The target is an HTH merR-type domain-containing protein from Lachnospiraceae, and the sequence shown may be one domain of it. Proteins of the MerR family are typically transcription regulators that bind DNA through a helix-turn-helix.

Target sequence: MKIKDVEKQVGISKANIRFYEEEGLIHPARNQENNYREYSESDVEQLREIKKLRLIGIPVQEIKDIYENRLRLYRKHYLTD

The site is mostly helical, running from Glu49 to Lys76, with a short loop at Gly57, Ile58 and Pro59. It mixes greasy residues (Leu53, Ile56, Ile66, Leu73) with acidic ones (Glu49, Glu62, Asp65) and basic ones (Lys52, Arg70, Arg72, Lys76). The binder is an antibody Fv, with heavy and light chains each numbered sequentially from their first residue.

Starting binder, heavy then light: VH: QVQLVQSGAEVKKPGSSVKVSCKASGGTINMHIASWVRQAPGQGLEWMGWIISLLDMTNYAQKFQGRVIITADESSNTAYMELNSLKSEDTAVYYCAKIVTLRNGNDLKGETSAIAIWGQGTMVTVSS VL: DIVLTQTPLSLPVSLGDQASISCRSSQSLVDSNGNNRLHWYLQKPGQSPKLLIYKASNRFSGVPDRFSGSGSGTDFTLKISRVEAEDLGVYFCSQFSFSRPATFGAGTKLELK

Backbone model:
Amino acid sequence: MKIKDVEKQVGISKANIRFYEEEGLIHPARNQENNYREYSESDVEQLREIKKLRLIGIPVQEIKDIYENRLRLYRKHYLTD
Amino acid sequence: QVQLVQSGAEVKKPGSSVKVSCKASGGTINMHIASWVRQAPGQGLEWMGWIISLLDMTNYAQKFQGRVIITADESSNTAYMELNSLKSEDTAVYYCAKIVTLRNGNDLKGETSAIAIWGQGTMVTVSS
Amino acid sequence: DIVLTQTPLSLPVSLGDQASISCRSSQSLVDSNGNNRLHWYLQKPGQSPKLLIYKASNRFSGVPDRFSGSGSGTDFTLKISRVEAEDLGVYFCSQFSFSRPATFGAGTKLELK
């Protein structure tokens, strides 16, 4: 899915989608033939989640902190102590 | 006026559980992001955990992990804290608080979240 | 967990005095945007805590300008230029982030001599 399609489907501007990538909140792949960004279903779902967090007023830096904490908690459970 | 109103004081026996409610009232305030903090008599403040209800995401202080459950009901604008396996050391005033976004102007990089709006507190006494 | 050490633990004053309270953090509280994630609270007798200062130096809504905060990194100071009776109580510093457990200093009791 290309950035224009993600913008329409999720309701987030292209500028904000690029900003979230710059901040490390999403990691879209690059198309091998034309080097355009390609967004997976997981990227789209994460953008929907980011949109919800932004709507309730959470700063972008705090969204980064939340995801860092979530990943740390996941590693803890996966590694069984 | 935005207010957080907590349920009344409780007396509990060791080994039992307590569930404290916290309802936001006034304006368009919501409990999407809430925190719980306790204060034993004559002691300082101790953070228990937070909830982000839109994500069904909680984070608890290590001391309370496995005994505390923080939930929220968006339809009633109410957050809850349940503490299980109560001990006498759990005797304290329990505060709910709203985490708010604080900013200075339009600087998105200058925004921060802080524990800002506090309920009146709920005394929970654990005694035999 | 980040430890916040407040000094003094008790601060006797006369009304009209200047008061100064220190908070020292075991780790830097500066985030990647340069913000100091340190906040100050006042708990008056029989009341819940109230936010006074956020991000080390910003007064919260309705806080009088006799309150000021300063510092960066690990060393922070709250000052009251002229203590009034309604300023008496216990002052706490706190750090908050979604990435780690929140913590509070032990408190500084501002009380009359």
């Amino acid at each position: 899915m290309k950035i224009k399609d993600v913008e329409k489907q999720v309701g987030i501007s292209k500028a904000n989608i690029r900003f979230y990538e710059e901040e490390g909140l999403i990691h879209p792949a690059r198309n091998q033939e034309n080097n355009y960004r390609e967004y997976s279903e997981s990227d789209v779902e994460q953008l929907r989640e980011i949109k919800k967090l932004r709507l309730i007023g959470i700063p972008v830096q705090e969204i980064k902190d939340i995801y860092e904490n979530r990943l740390r908690l996941y590693r803890k459970h996966y590694l069984t102590d | 006026q935005v207010q957080l109103v907590q349920s009344g004081a409780e007396v509990k026996k060791p080994g039992s559980s307590v569930k404290v409610s916290c309802k936001a009232s006034g304006g368009t305030i919501n409990m999407h992001i809430a925190s719980w903090v306790r204060q034993a008599p004559g002691q300082g403040l101790e953070w228990m955990g937070w909830i982000i209800s839109l994500l069904d995401m909680t984070n608890y202080a290590q001391k309370f992990q496995g005994r505390v459950i923080i939930t929220a009901d968006e339809s009633s604008n109410t957050a809850y804290m349940e503490l299980n396996s109560l001990k006498s050391e759990d005797t304290a005033v329990y505060y709910c608080a709203k985490i708010v976004t604080l900013r200075n102007g339009n600087d998105l990089k200058g925004e921060t979240s802080a524990i800002a709006i506090w309920g009146q507190g709920t005394m929970v006494t654990v005694s035999s | 967990d980040i430890v916040l050490t407040q000094t003094p633990l008790s601060l006797p004053v006369s009304l009209g005095d200047q008061a100064s309270i220190s908070c020292r953090s075991s780790q830097s509280l500066v985030d990647s945007n340069g913000n100091n994630r340190l906040h100050w609270y006042l708990q008056k007798p029989g009341q819940s805590p109230k936010l006074l200062i956020y991000k080390a130096s910003n007064r919260f809504s309705g806080v009088p300008d006799r309150f000021s905060g300063s510092g960066s990194g690990t060393d922070f100071t709250l000052k009251i230029s002229r203590v009034e009776a309604e300023d008496l109580g216990v002052y706490f510093c706190s750090q908050f982030s979604f990435s780690r457990p929140a913590t509070f200093g032990a408190g500084t009791k501002l009380e009359l001599k």

In the starting model, heavy CDR-H1 and CDR-H2 cover the greasy helical surface, heavy CDR-H3 meets the loop and Glu62, and the light chain faces Gln61, Glu62, Asp65 and the residues beyond. Every structure here, and every effect on binding, is computed by a structure prediction model scoring the interface; nothing was measured. Each candidate is compared with the incumbent, the best design so far.

What happens when heavy Leu55, in CDR-H2, is replaced by its isomer in the substitution Leu55→Ile?

Result: Predicted binding is greatly improved, and the candidate becomes the incumbent. Both side chains pack against target Glu49 and Leu53, so the local contacts don't explain the gain. Elsewhere, heavy Thr112 and Ser113 gain hydrogen bonds to target Glu62, while heavy Glu111 loses a salt bridge with Arg54 and light Ser97 loses a hydrogen bond to Asp65. The branched shape of isoleucine may simply suit this spot better.

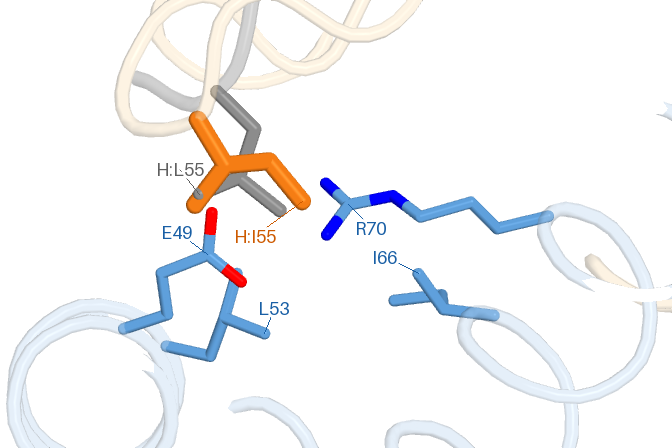
Heavy Leu55→Ile with target Glu49, Leu53, Ile66 and Arg70; the old side chain is gray, the new one orange and the target's residues blue. Throughout, dashed lines are the polar contacts of just the one model drawn; the description keeps to bonds found in a majority of the models.

Light Arg37, in CDR-L1, carries a positive charge. What does a neutral but still polar side chain do there, in Arg37→Gln?

Result: The candidate is a poorer predicted binder, so the incumbent stays. Arginine packs on target Glu62 and forms salt bridges with Glu62 and Asp65; glutamine keeps no steady contact with the target. The likely reason is the lost positive charge opposite two acids.

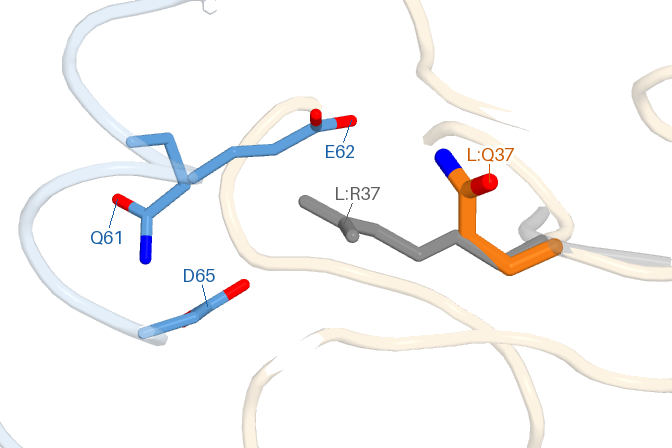
Light Arg37→Gln with target Gln61, Glu62 and Asp65.

Could a long, greasy side chain serve at the same light position, in Arg37→Met?

Result: This substitution is expected to hurt, and the incumbent is kept. The salt bridges to target Glu62 and Asp65 disappear, and methionine makes only a marginal contact with Glu62. It has reach but no charge, which probably leaves the acids unanswered.

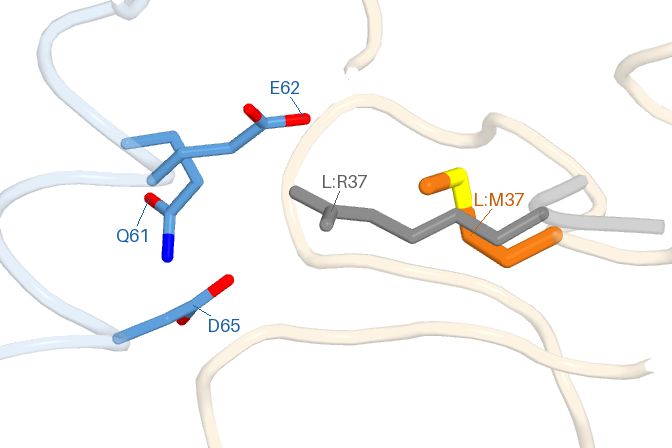
Light Arg37→Met with target Gln61, Glu62 and Asp65.

Heavy Asn59, in CDR-H2, sits at the edge of the interface. Does a larger, greasier residue pay off, in Asn59→Met?

Result: No; it is predicted to destabilize the complex, and the incumbent stands. Asparagine only grazes target Asn69 and Leu73. Methionine packs on Asn69 but has no listed contact with Leu73, so its greasy side chain may be poorly matched, resting on a polar neighbor.

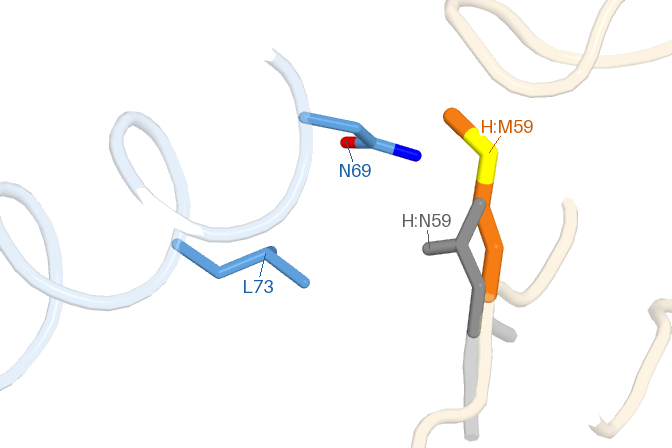
Heavy Asn59→Met with target Asn69 and Leu73.

Light Phe98, in CDR-L3, is aromatic. Is a smaller greasy side chain enough, in Phe98→Leu?

Result: Predicted binding is sharply reduced, and the incumbent remains. Phenylalanine packs on target Glu62, Asp65 and Ile66, and its backbone hydrogen-bonds to Asn69. With leucine the whole pose shifts: the residue now packs on Ile58 and Glu62, its backbone bonds to Glu62 instead, and heavy Ile52 leaves Ile66 for Ile58. Leucine's smaller, non-aromatic side chain probably cannot fill the same space.

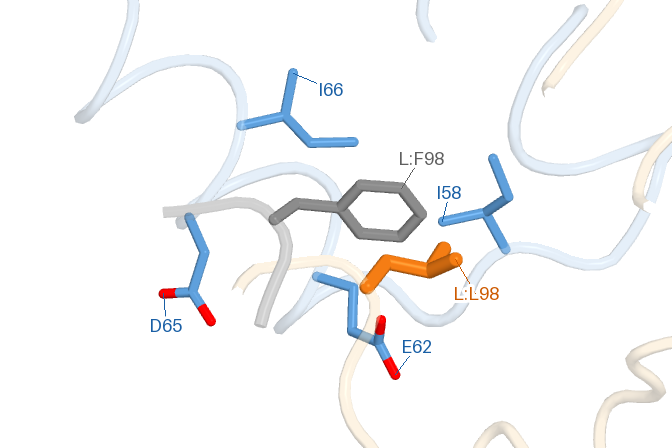
Light Phe98→Leu with target Ile58, Glu62, Asp65 and Ile66.

Heavy Thr101, in CDR-H3, can both hydrogen-bond and pack. What if it becomes purely greasy at nearly the same size, in Thr101→Val?

Result: The candidate is a better predicted binder and becomes the incumbent. Threonine's side chain bonds to the backbone of target Gly57 and packs on Pro59. Valine gives up that bond but packs on Gly57, Ile58 and Pro59, and the wider greasy contact plausibly outweighs the loss.

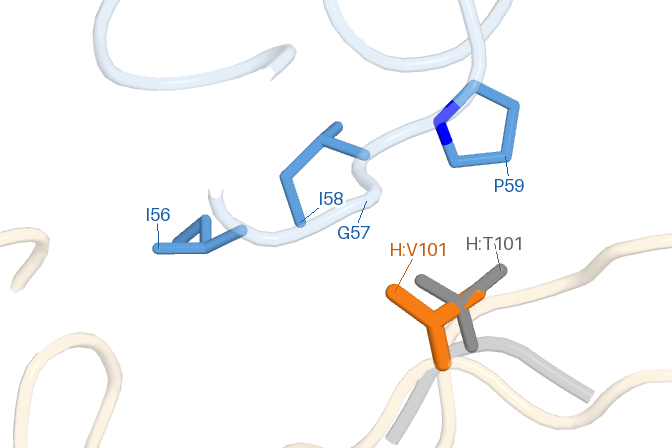
Heavy Thr101→Val with target Ile56, Gly57, Ile58 and Pro59.

Heavy Ser113, also in CDR-H3, is small and polar. Can a bulkier polar residue replace it, in Ser113→Asn?

Result: This is predicted to be very harmful, and the incumbent is retained. Serine hydrogen-bonds to target Glu62 through both its backbone and its side chain. Asparagine has neither bond, only faint contact with Ile58, Pro59 and Glu62, and heavy Val101 loses its packing on Ile58. The extra bulk may be what this spot cannot accept.

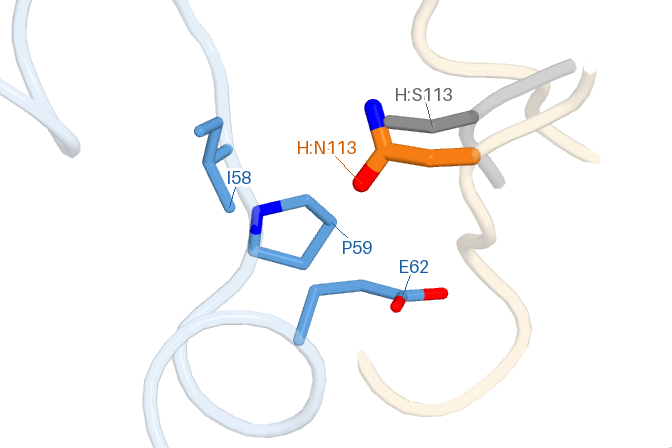
Heavy Ser113→Asn with target Ile58, Pro59 and Glu62.

Back at light position 98, what does a small polar side chain do, in Phe98→Asn?

Result: It is predicted to destabilize the complex severely, so the incumbent is unchanged. The model cannot place this candidate reliably, leaving no new contacts to read. What is removed is the aromatic packing on target Glu62, Asp65 and Ile66, which a small amide is unlikely to replace.

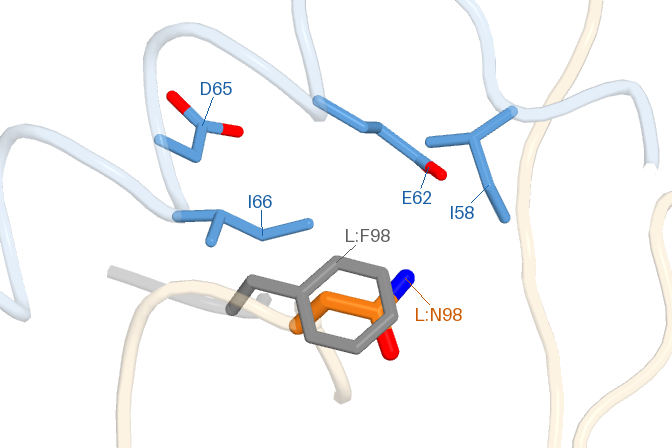
Light Phe98→Asn, with the variant laid onto the earlier design's pose, beside target Ile58, Glu62, Asp65 and Ile66.

How does light position 37 respond to a compact, rigid, uncharged residue, in Arg37→Pro?

Result: Predicted binding is reduced, and the incumbent holds. Arginine's packing and salt bridge with target Glu62 are gone, and proline settles on nothing in the target. Once more the missing positive charge is the simplest explanation.

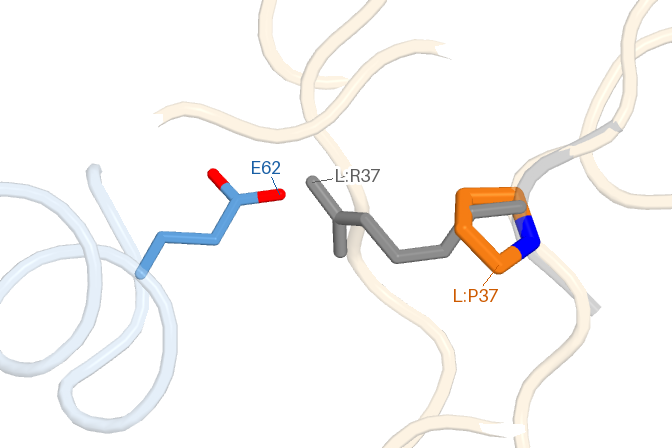
Light Arg37→Pro with target Glu62.

Heavy Ile33, in CDR-H1, is greasy and branched. Does a longer, more flexible greasy residue change anything, in Ile33→Met?

Result: Predicted binding is essentially unchanged, and the incumbent is kept. Isoleucine packs on target Ile56 and Ile58; methionine keeps only Ile58, and heavy Val101 loses its contact with Pro59. The position stays greasy, which may be why the change is tolerated.

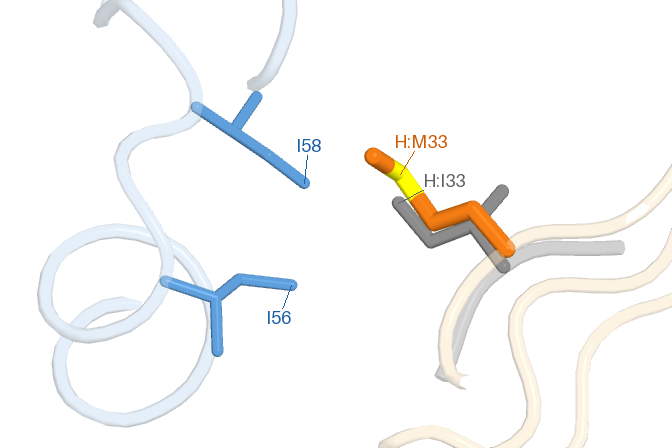
Heavy Ile33→Met with target Ile56 and Ile58.

Heavy Thr112, in CDR-H3, is neutral. What follows from giving it a negative charge, in Thr112→Glu?

Result: The candidate is a far poorer predicted binder, and the incumbent stays. Threonine hydrogen-bonds to target Glu62, whereas the new glutamate touches Glu62 and Pro59 only weakly. Heavy Glu111 gains a salt bridge with Arg54, but that does not rescue the design. Two negative charges close together probably repel.

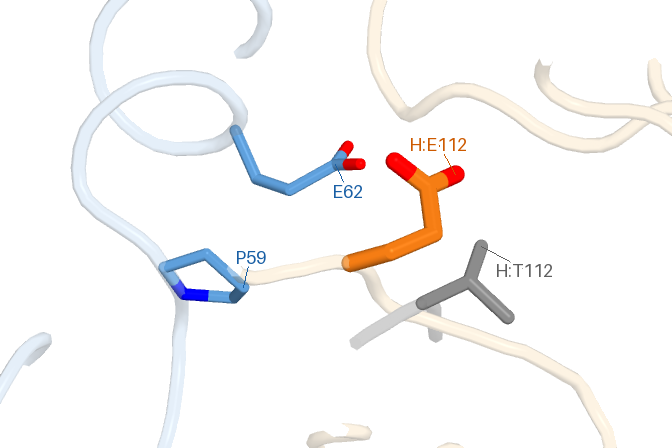
Heavy Thr112→Glu with target Pro59 and Glu62.

Does heavy Ile52, in CDR-H2, depend on its exact branching, as tested by Ile52→Leu?

Result: The substitution is predicted to be harmless, neither helping nor hurting, so the incumbent remains. Both residues pack on target Ile66. They are equal in size and similarly greasy, which fits the flat outcome.

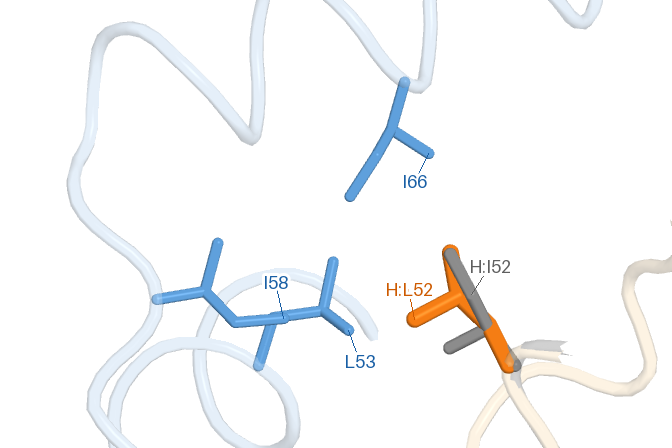
Heavy Ile52→Leu with target Leu53, Ile58 and Ile66.

And heavy Leu54, also in CDR-H2, when it is swapped for its isomer in Leu54→Ile?

Result: No real change in predicted binding, and the incumbent is kept. Leucine packs on target Lys52 and Ile56; isoleucine holds both and adds Leu53. The extra contact brings no predicted benefit, and the contacts don't say why.

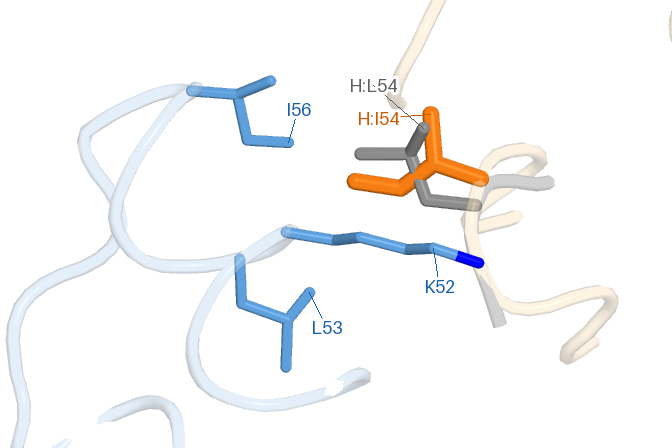
Heavy Leu54→Ile with target Lys52, Leu53 and Ile56.

Heavy Ile55 came in with an earlier substitution. Can a long, charged side chain take its place, in Ile55→Arg?

Result: Predicted binding drops steeply, and the incumbent stands. Isoleucine packs on target Glu49 and Leu53, and its backbone hydrogen-bonds to Arg70. With arginine the model finds no dependable pose. Despite the nearby Glu49, a bulky charge is probably a poor match for greasy Leu53.

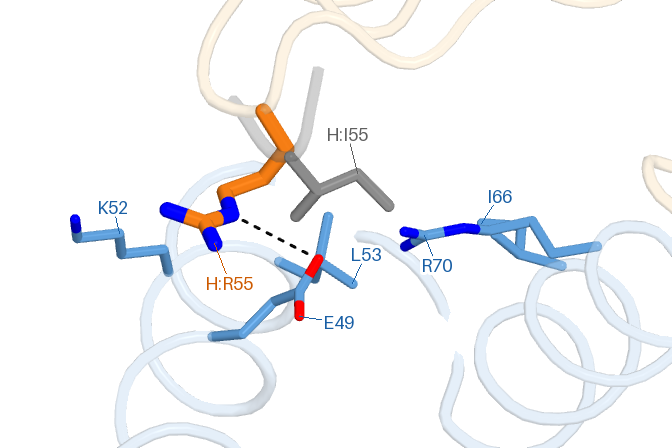
Heavy Ile55→Arg with target Glu49, Lys52, Leu53, Ile66 and Arg70.

Light Ser32, in CDR-L1, is small. Does a large aromatic residue gain anything, in Ser32→Tyr?

Result: Predicted binding is unchanged, so the incumbent is not replaced. Serine hydrogen-bonds to target Gln61, while tyrosine packs on that same residue. One modest contact seems to be traded for another.

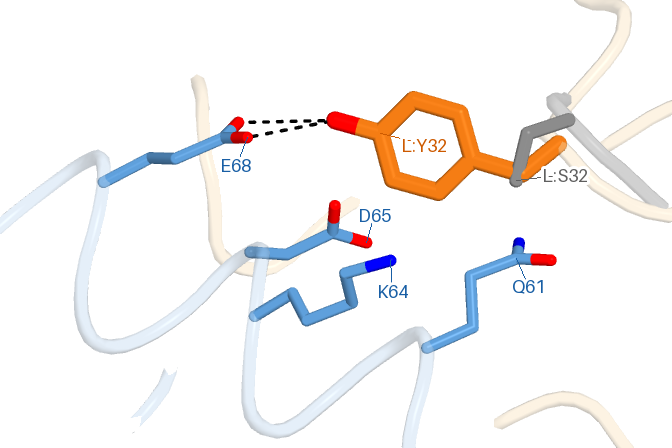
Light Ser32→Tyr with target Gln61, Lys64, Asp65 and Glu68.

Heavy Ser113 is tried again, this time with a ring that can still hydrogen-bond. What does Ser113→His do?

Result: It is expected to hurt badly, and the incumbent stays. Histidine keeps both hydrogen bonds to target Glu62 and even packs on Ile58 and Glu62. However, heavy Val101 loses Ile58 and heavy Thr112 loses its bond to Glu62. Since the bonds at 113 survive, the larger side chain crowding its neighbors is a likelier cause.

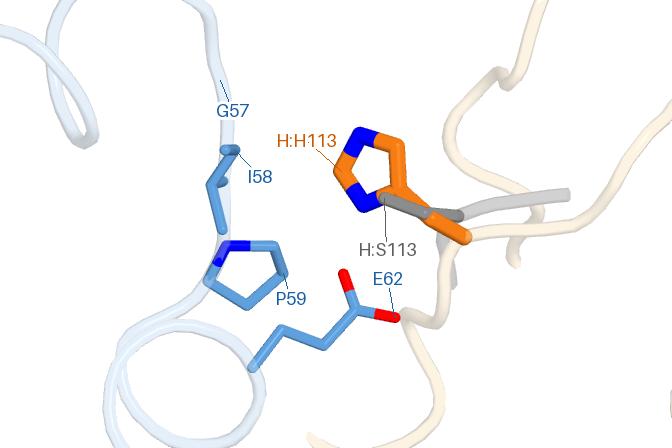
Heavy Ser113→His with target Gly57, Ile58, Pro59 and Glu62.

What does a broad aromatic side chain do at heavy position 59, in Asn59→Phe?

Result: This substitution is predicted to stabilize the complex, and the candidate becomes the incumbent. Asparagine only skims target Asn69 and Leu73; phenylalanine packs on both. Its large, greasy ring probably covers Leu73, which the earlier methionine did not contact.

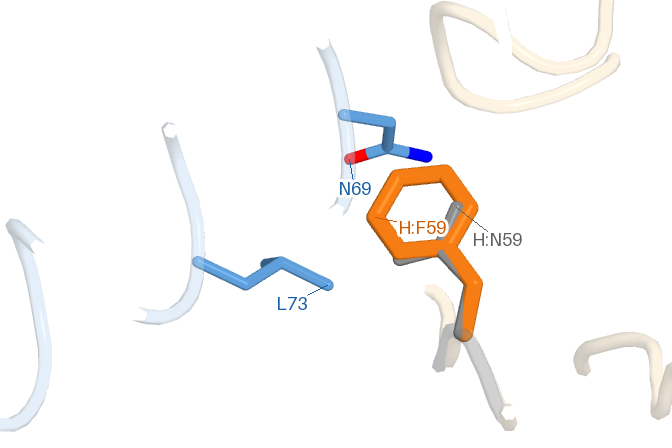
Heavy Asn59→Phe with target Asn69 and Leu73.

Would a compact, branched greasy residue do at light position 98, in Phe98→Val?

Result: The candidate is a much poorer predicted binder, and the incumbent is kept. Valine still packs on target Glu62 and Ile66 but loses Asp65, and its backbone bond moves from Asn69 to Glu62. The pose shifts too, costing heavy Ile52 its contact with Ile66, and heavy Met57 and Phe59 theirs with Asn69. Valine is probably too small to hold the original arrangement.

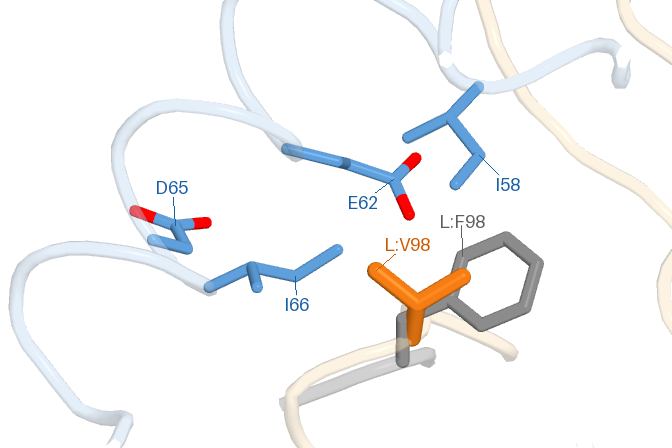
Light Phe98→Val with target Ile58, Glu62, Asp65 and Ile66.

The overall best is therefore the design carrying heavy Leu55→Ile, Thr101→Val and Asn59→Phe, which is predicted to bind far better than the starting one.

Final binder, heavy then light: VH: QVQLVQSGAEVKKPGSSVKVSCKASGGTINMHIASWVRQAPGQGLEWMGWIISLIDMTFYAQKFQGRVIITADESSNTAYMELNSLKSEDTAVYYCAKIVVLRNGNDLKGETSAIAIWGQGTMVTVSS VL: DIVLTQTPLSLPVSLGDQASISCRSSQSLVDSNGNNRLHWYLQKPGQSPKLLIYKASNRFSGVPDRFSGSGSGTDFTLKISRVEAEDLGVYFCSQFSFSRPATFGAGTKLELK

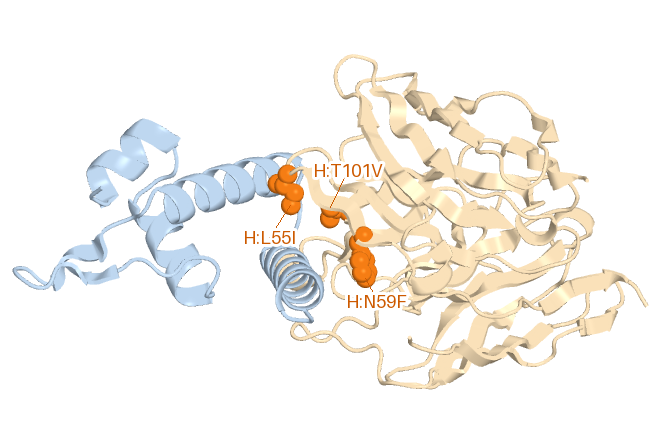
The whole final complex, with the target in pale blue, the binder in pale orange and the side chains that differ from the start as orange spheres.

What does this target want from a binder? The predictions favor a greasy heavy-chain surface on the helices and loop, flanked by a light chain that answers the acids. At heavy 55 they favor isoleucine over leucine, and strongly disfavor arginine. At heavy 101, valine against the Gly57 to Pro59 loop beats threonine in the one comparison made. At heavy 59, phenylalanine reaching both Asn69 and Leu73 helps, whereas methionine hurt; the two were tried on different incumbents, so that contrast is suggestive.

Around target Glu62, the predictions favor keeping serine at heavy 113, where both larger replacements did badly, and avoiding a negative charge at heavy 112. On the light chain, position 37 wants a positive charge facing Glu62 and Asp65, since three uncharged replacements all lost ground. Position 98 wants phenylalanine, as leucine, valine and asparagine all fell far behind. Heavy 33, 52 and 54 tolerate the greasy swaps tried, and light 32 accepts either serine or tyrosine, so these positions appear to offer freedom more than gain.